A binder to this site on 5-formyltetrahydrofolate cyclo-ligase, an enzyme of folate metabolism here taken from Pseudomonadota, faced a mixed chemical problem. A helix rich in lysine and arginine lay beside a group of aromatic and aliphatic side chains, while a glycine-rich loop offered exposed backbone. Charge, nonpolar shape and hydrogen bonding therefore all had to be accommodated by the loops of one nanobody. Every structure and every judgement of binding described here came from computational prediction, and none from measurement.

The target sequence was: MKTVRKEKKSARLSMSNAVVGEKSSIIIKNLLKLNYLDEGNKVAAFYSFQNEPETKKLIKHLWSKEKGVYLPVTHEGSLRFFNYHSDSQLLINRFGIKEPDIDQAEEIQIQSIDIILMPLVAFDHSCNRIGMGSGFYDKALSALDDSKNRTHLIGLAYDFQKVEEIKPNKWDIPLDCIVTEKKVYHS

The starting nanobody, 119 residues long, was: QVKLQESGGGLVQPGGSLRLSCASSVPIFFFGRMGWYRQAPGKQRELVAGINAIGITDYADSVKGRFTISRDDAKNTVFLQMNSLTTEDTAVYYCNAADLEAYEIEEYWGQGTQVTVSS

Co-folded model of the target and the binder:
Amino acid sequence: MKTVRKEKKSARLSMSNAVVGEKSSIIIKNLLKLNYLDEGNKVAAFYSFQNEPETKKLIKHLWSKEKGVYLPVTHEGSLRFFNYHSDSQLLINRFGIKEPDIDQAEEIQIQSIDIILMPLVAFDHSCNRIGMGSGFYDKALSALDDSKNRTHLIGLAYDFQKVEEIKPNKWDIPLDCIVTEKKVYHS
Amino acid sequence: QVKLQESGGGLVQPGGSLRLSCASSVPIFFFGRMGWYRQAPGKQRELVAGINAIGITDYADSVKGRFTISRDDAKNTVFLQMNSLTTEDTAVYYCNAADLEAYEIEEYWGQGTQVTVSS
């Protein structure tokens, strides 16, 4: 897993800004063809870091459709989600990641989010994913109630991040789908 | 298997200078942030200086204007130039690196290098 993470991260970081922009536009186009975003009103996105798929144009589109947009903030080995309004300013944390100002932004409970879009390091055809191994998204997602869970979990990735097989841990939560510039993978 | 190795510590007179180096076993462009911390005897470890992946730096107030953090990605090394040293700068200096992926944070620490400022 650490060797795969290193290889995929190196490949991601080697892309030019132009390639990232081109692939990100296609990823967003493929995502918008899915019914999930037509039906969901509260969407947790992410702000791209280190050549992750760019989400700025998607966020603007969601605002134009009057959707609520939320961004993650790291907290005690997990994630909390805060609103991001079109007139809001983002802070840059000590790692260089843009995030909501938690003193100004309103927090949303994860159970109230309709769609969670997340970055990843690698994925397989069954929509299992690799992160760093600390499970921040998995820990946050563990609060979802299985019997009442309608939250859709969608990964945004480049197609080169696909691997043949990932063996998930018991607590790992697979995604509903993963959208790349080449295709959409369904679990 | 990330390993950070500090070097460049030693004994120096007040007003003197030292340059610390932190060599990484992996390319440092993988880290979202690297930095230096120090710990004097009987005190808590404290931030000295940090530098993120795009070159933005931050410093503790006690070292601003005297210390400079820099990075050399080709050598996988972060440096701390320490000028105008005082006895208050005596401490073990630790290199720190933070790997960030999908909002997950993993920190790595070197073993430390002793800096002693004494006449």

Residues were numbered sequentially along each chain, without an antibody numbering scheme. In the starting model, Phe29 and Phe30 of the binder's CDR1 rested against the target's basic helix. In CDR3, Asp99 and Glu101 formed salt bridges with that helix, Tyr103 lay among the target's Phe46, Pro72, Leu79 and Tyr137, and Glu104 met the loop running from Met132 to Phe136. Each mutant was made from, and compared with, the best design then available, called the parent.

The F30V mutant was expected to be a weaker binder than the starting design. The binder's Phe30 had lain against Lys6, Lys9, Ser10 and Leu13 of the target helix, with a backbone hydrogen bond to Lys9. The mutant could not be placed reliably, so its contacts were unknown, but a short, branched valine probably could not cover the surface spanned by a ring. The parent was retained.

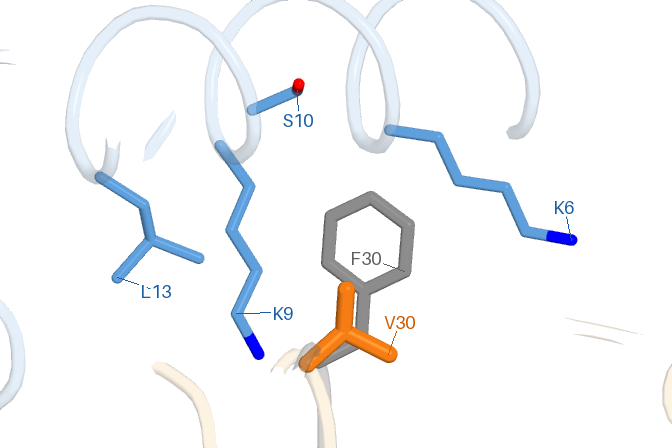
The F30V change beside target Lys6, Lys9, Ser10 and Leu13, with the old side chain in gray, the new one in orange and target residues in blue. Throughout, dashed lines are the polar contacts of just the one model drawn; only those that persist from model to model count as bonds in the text.

With F30R, a much weaker binder was predicted, and the change was discarded. Again no dependable model of the complex emerged. Arginine had the length that valine lacked, but it exchanged the ring for a positive charge near the target's Lys6 and Lys9, making repulsion a plausible additional cost.

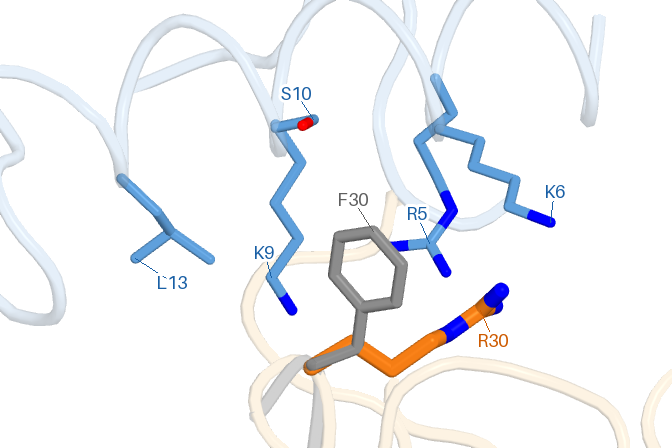
The F30R mutant laid onto the parent's pose, with target Arg5, Lys6, Lys9, Ser10 and Leu13.

At the next CDR1 position, F31V was expected to give a weaker binder and was not kept. The binder's Phe31 had only grazed the target's Gln50, and the mutant's placement was uncertain, so the contacts did not explain the result. An effect on the shape of the loop was one possibility.

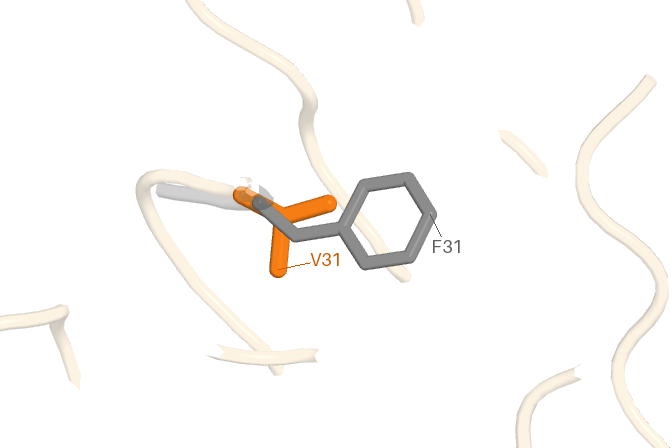
The F31V change, with no target residue near enough to be drawn.

The double mutant L100V/E104D, in CDR3, was expected to be a stronger binder and became the parent. Like the leucine before it, Val100 touched the target's Phe49 and Ile97 and made a backbone hydrogen bond to Lys9, although it did not reach Phe95 in this model. Glu104 had hydrogen-bonded to the target backbone all along the stretch from Met132 to Phe136. Asp104 lay against the same loop but confined its hydrogen bonds to Gly135 and Phe136. Nearby, the binder's Tyr103 exchanged its backbone hydrogen bond to target Thr74 for a packing contact. Shorter side chains may have seated CDR3 more comfortably, but neither change could be credited separately.

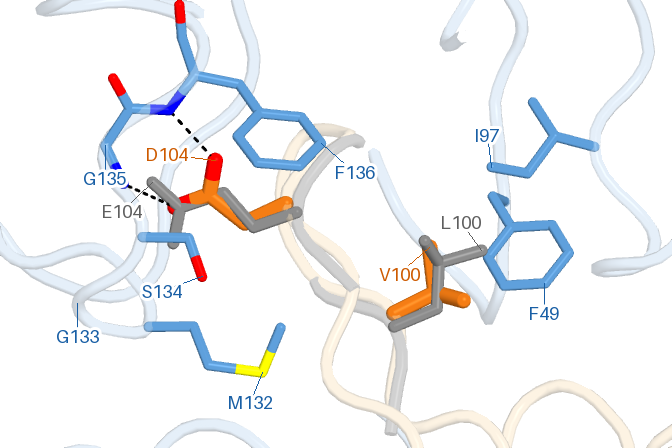
The L100V/E104D changes with target Phe49, Ile97 and the loop from Met132 to Phe136.

F31M/I105R was predicted to be a far weaker binder than this new parent, and both changes were dropped. Whereas the binder's Phe31 had been marginal to the interface, Ile105 in CDR3 had rested on the target's Thr74 and Phe95. A long, charged arginine may have suited that largely nonpolar contact poorly. Without a trustworthy pose or the single mutants, however, the loss could not be assigned to either position.

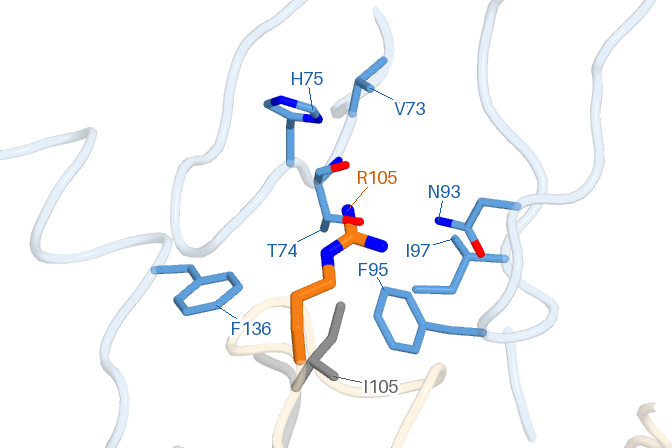
The I105R change, laid onto the parent's pose, among target residues including Thr74, Phe95, Ile97 and Phe136.

The CDR1 change G32A gave what was expected to be a stronger binder, and it was carried forward. Gly32 had made only glancing contact with the target's Phe49, Gln50 and Phe95, whereas Ala32 sat against Phe49. The added methyl group probably filled a small space beside that ring and may also have restrained the loop. In CDR3, Ala102 gained contact with target Tyr137, and Tyr103 returned from packing against Thr74 to hydrogen-bonding with it, while Val100 and Tyr103 lost touch with target Ile97 in this model.

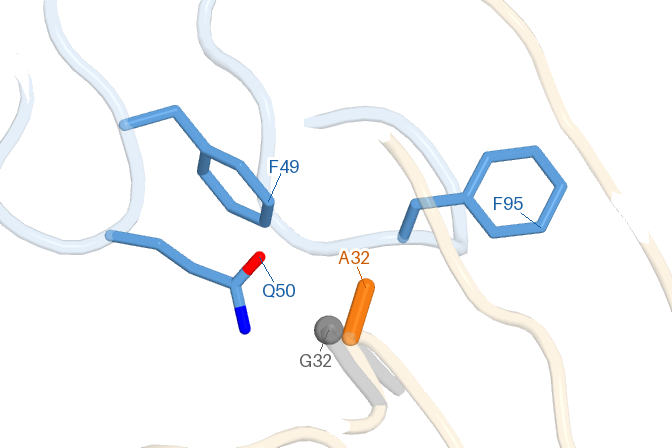
The G32A change near target Phe49, Gln50 and Phe95.

A102S was expected to bind about as well as the parent, which stayed in place. The binder's Ala102 had nestled against the target's Pro119 and Tyr137. Serine kept the Tyr137 contact and formed a hydrogen bond to the backbone of Pro119, a gain perhaps offset by the cost of removing water from its hydroxyl group.

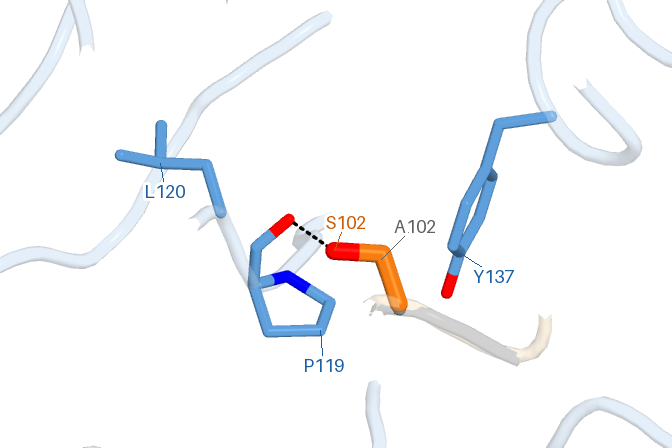
The A102S change with target Pro119, Leu120 and Tyr137.

A stronger binder was expected from D99E, which became the next parent. The binder's Glu99 had the same partners as the aspartate, forming salt bridges with the target's Arg5 and Lys9 and lying against Met132, while its neighbour Glu101 lost contact with Arg5. The contacts alone thus did not account for the gain. The extra methylene may have let the carboxylate approach the basic helix with less strain.

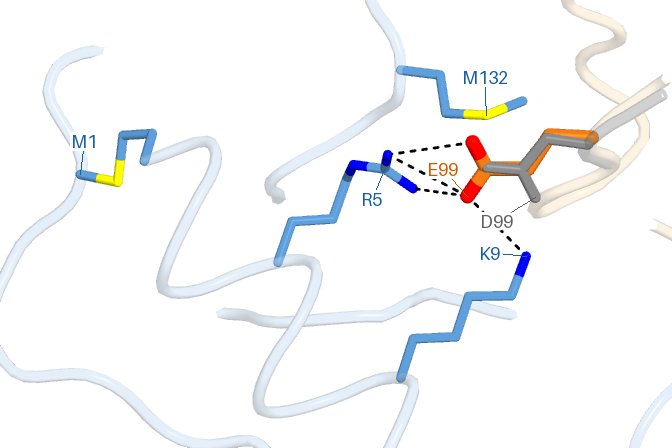
The D99E change with target Met1, Arg5, Lys9 and Met132.

For F30Y, predicted binding was essentially unchanged, and phenylalanine was kept. Tyr30 preserved the backbone hydrogen bond to the target's Lys9 but lacked the parent's close packing with Lys6, Lys9 and Ser10, and the binder's Ile105 lost contact with target Thr74. Taken with the valine and arginine mutants, this suggested that an aromatic ring mattered more at position 30 than its exact contacts did.

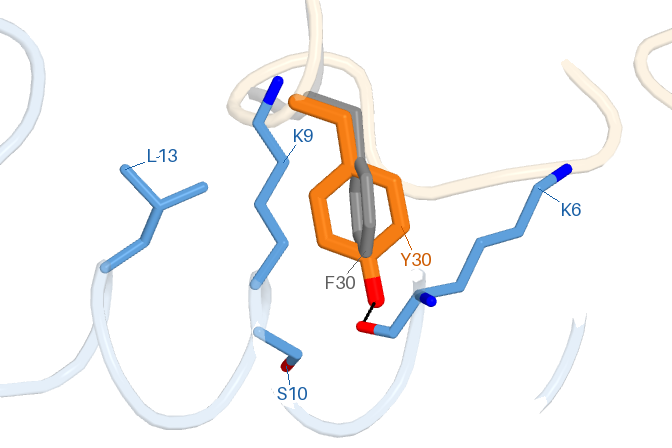
The F30Y change beside target Lys6, Lys9, Ser10 and Leu13.

The pair E101Y/A102S was expected to make a much weaker binder and was rejected. The binder's Glu101 had formed salt bridges with the target's Lys9 and Arg12, despite lying near the like-charged Glu52. Tyr101 kept the contacts with Val121 and Met132 and leaned on Arg5 and Lys9, but offered no negative charge. Ser102 hydrogen-bonded to the backbone of target Pro119 and Leu120 and no longer touched Tyr137. Elsewhere, Glu99 lost its contacts with target Arg5 and Met132, and Phe30 its packing against Lys9.

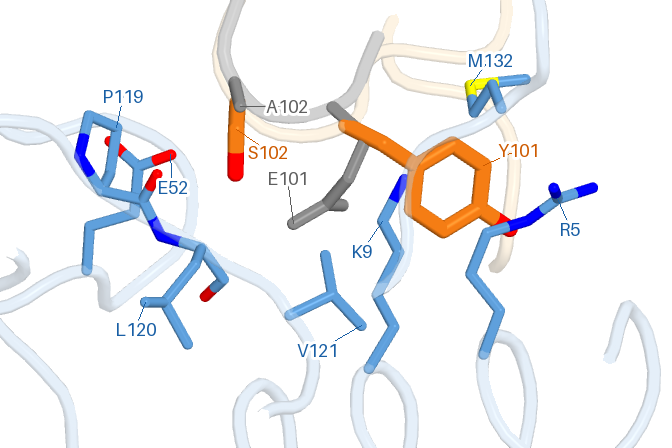
The E101Y/A102S changes among target residues including Arg5, Lys9, Glu52, Pro119 and Met132.

On its own, E101Y was also expected to be a weaker binder, though by less than the pair, and it was not adopted. Tyrosine again replaced the salt bridges with packing against the target's Arg5 and Lys9, and the binder's Glu99 lost its own salt bridges to both. New contacts from Tyr103 to target Pro119 and from the Ile105 backbone to target Ser134 did not compensate. The ring apparently both removed a useful charge and disturbed the neighbouring acid.

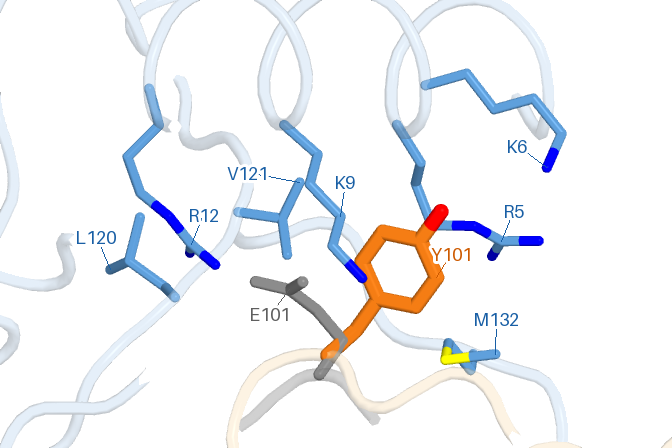
The E101Y change among target residues including Arg5, Lys9, Arg12, Val121 and Met132.

F31L yielded neither a stronger nor a weaker predicted binder, so the parent stood. Like phenylalanine, Leu31 merely brushed the target's Gln50. Small shifts appeared in CDR3, where Glu106 gained a hydrogen bond to target Ser134, Ala102 lost contact with Tyr137, and Tyr103 again traded its Thr74 hydrogen bond for packing. Since leucine was tolerated where valine had not been, the loop may have needed a larger side chain or one unbranched at the β-carbon.

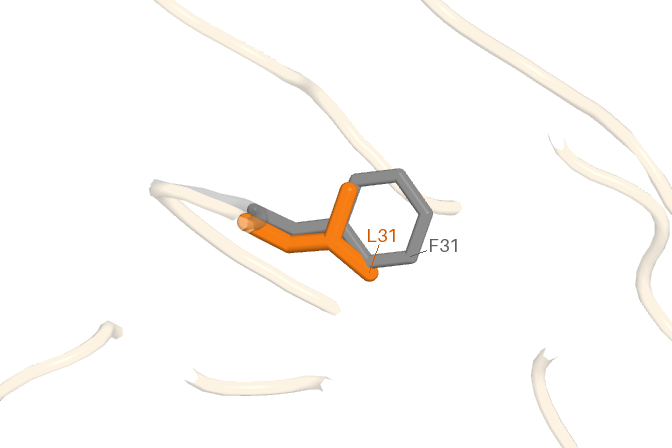
The F31L change, for which no target residue lay close enough to be drawn.

When A102S was tested again, now in the parent carrying Glu99, it was expected to be a comparable binder and was left aside. Ser102 retained alanine's contacts with the target's Pro119 and Tyr137 and added the hydrogen bond to the Pro119 backbone. Serine was thus neutral alone, which suggested that the larger loss with E101Y/A102S depended on the combination.

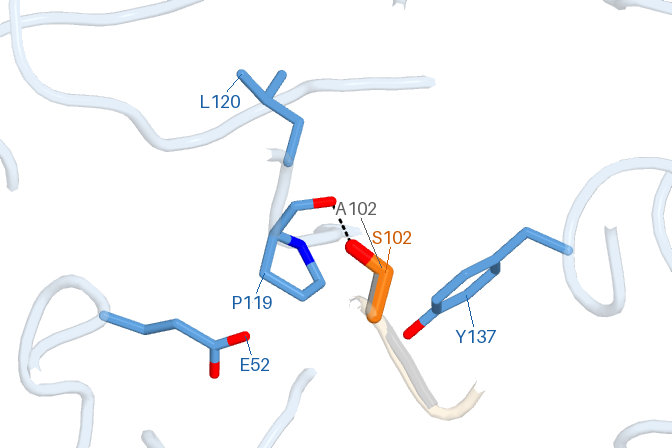
The A102S change with target Glu52, Pro119, Leu120 and Tyr137.

The V100P mutant was expected to be a far weaker binder and was discarded. In the parent's model, Val100 touched the target's Phe49, Phe95 and Ile97 and made a backbone hydrogen bond to Lys9, and of these proline kept only the Phe49 contact. In CDR1, Phe30 also lost its packing against target Lys9, and Arg33 its hydrogen bond to Arg94. Proline restricts the backbone and lacks an amide hydrogen, so it probably distorted CDR3 enough to unsettle the adjoining loop.

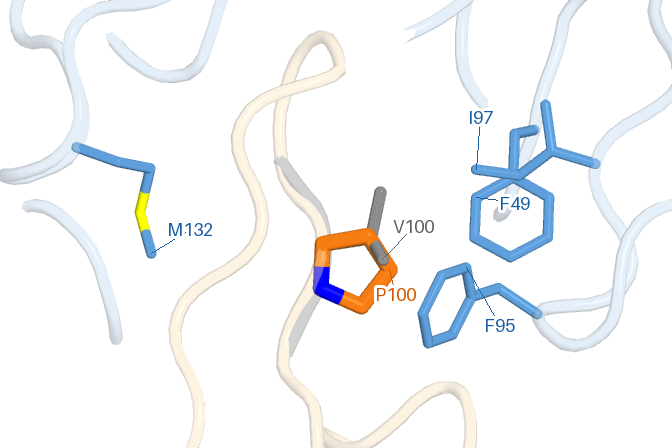
The V100P change with target Phe49, Phe95, Ile97 and Met132.

No appreciable difference in binding was expected from R33L, and the parent was kept. The binder's Arg33 had hydrogen-bonded to the backbone of the target's Arg94 while lying close to its positive charge. Leucine preserved the packing against Arg94 and Phe95 but removed both the hydrogen bond and the repulsion, effects that may have cancelled.

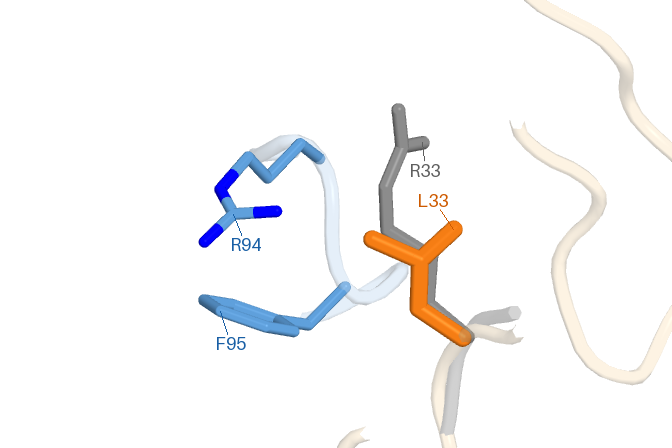
The R33L change with target Arg94 and Phe95.

D58E/E101Y was expected to be a weaker binder and did not replace the parent. Asp58, in CDR2, had made no persistent contact with the target, and Glu58 only just reached its Arg94. Tyr101 once more lay against the target's Arg5, Lys9, Val121 and Met132, with the salt bridges of both binder positions 99 and 101 lost. The result resembled that of E101Y alone, so the CDR2 change appeared to contribute little.

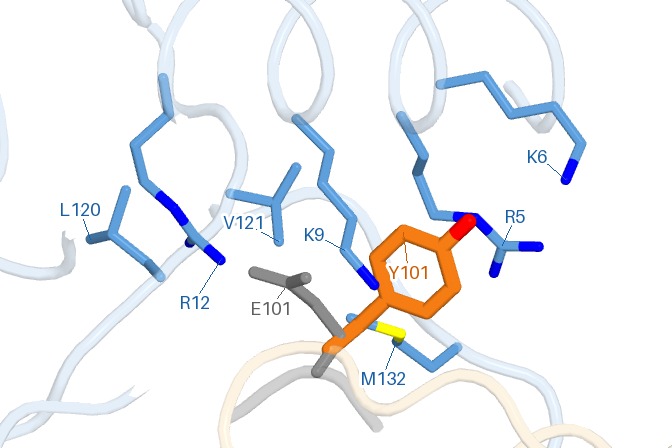
The E101Y change of this double mutant among target residues including Arg5, Lys9, Arg12, Val121 and Met132.

The best design overall carried G32A/D99E/L100V/E104D. It was expected to be a much stronger binder than the starting nanobody, although its modelled interface was only moderately confident.

Its sequence was: QVKLQESGGGLVQPGGSLRLSCASSVPIFFFARMGWYRQAPGKQRELVAGINAIGITDYADSVKGRFTISRDDAKNTVFLQMNSLTTEDTAVYYCNAAEVEAYDIEEYWGQGTQVTVSS

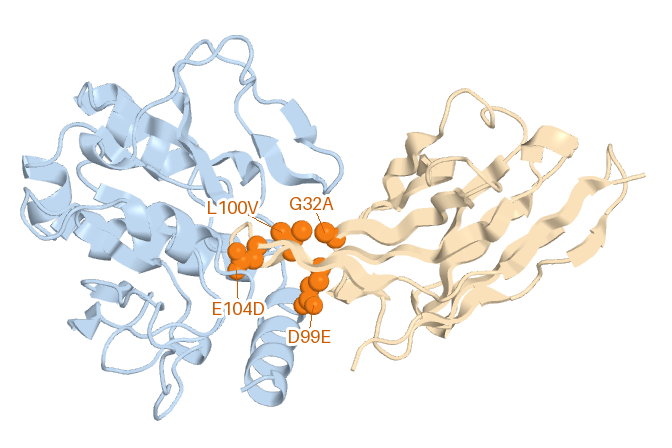
The final complex, with the target in pale blue, the binder in pale orange and the side chains that differ from the start as orange spheres.

Overall, the predictions favored a binder that met the target's Arg5, Lys9 and Arg12 with glutamates at positions 99 and 101, and the same helix with an aromatic ring at position 30. Against the target's Phe49 they favored alanine at 32 and valine at 100, the latter tested only together with the aspartate at 104 that bonded to the backbone of Gly135 and Phe136. Tyr103 held an extensive nonpolar contact, though it was never varied, and Ile105 covered the target's Thr74 and Phe95. There was latitude for alanine or serine at 102, arginine or leucine at 33, and phenylalanine or leucine at 31. The predictions argued against valine or arginine at 30, valine at 31, proline at 100, the pairing of Met31 with Arg105, and exchanging the charge of Glu101 for a tyrosine ring.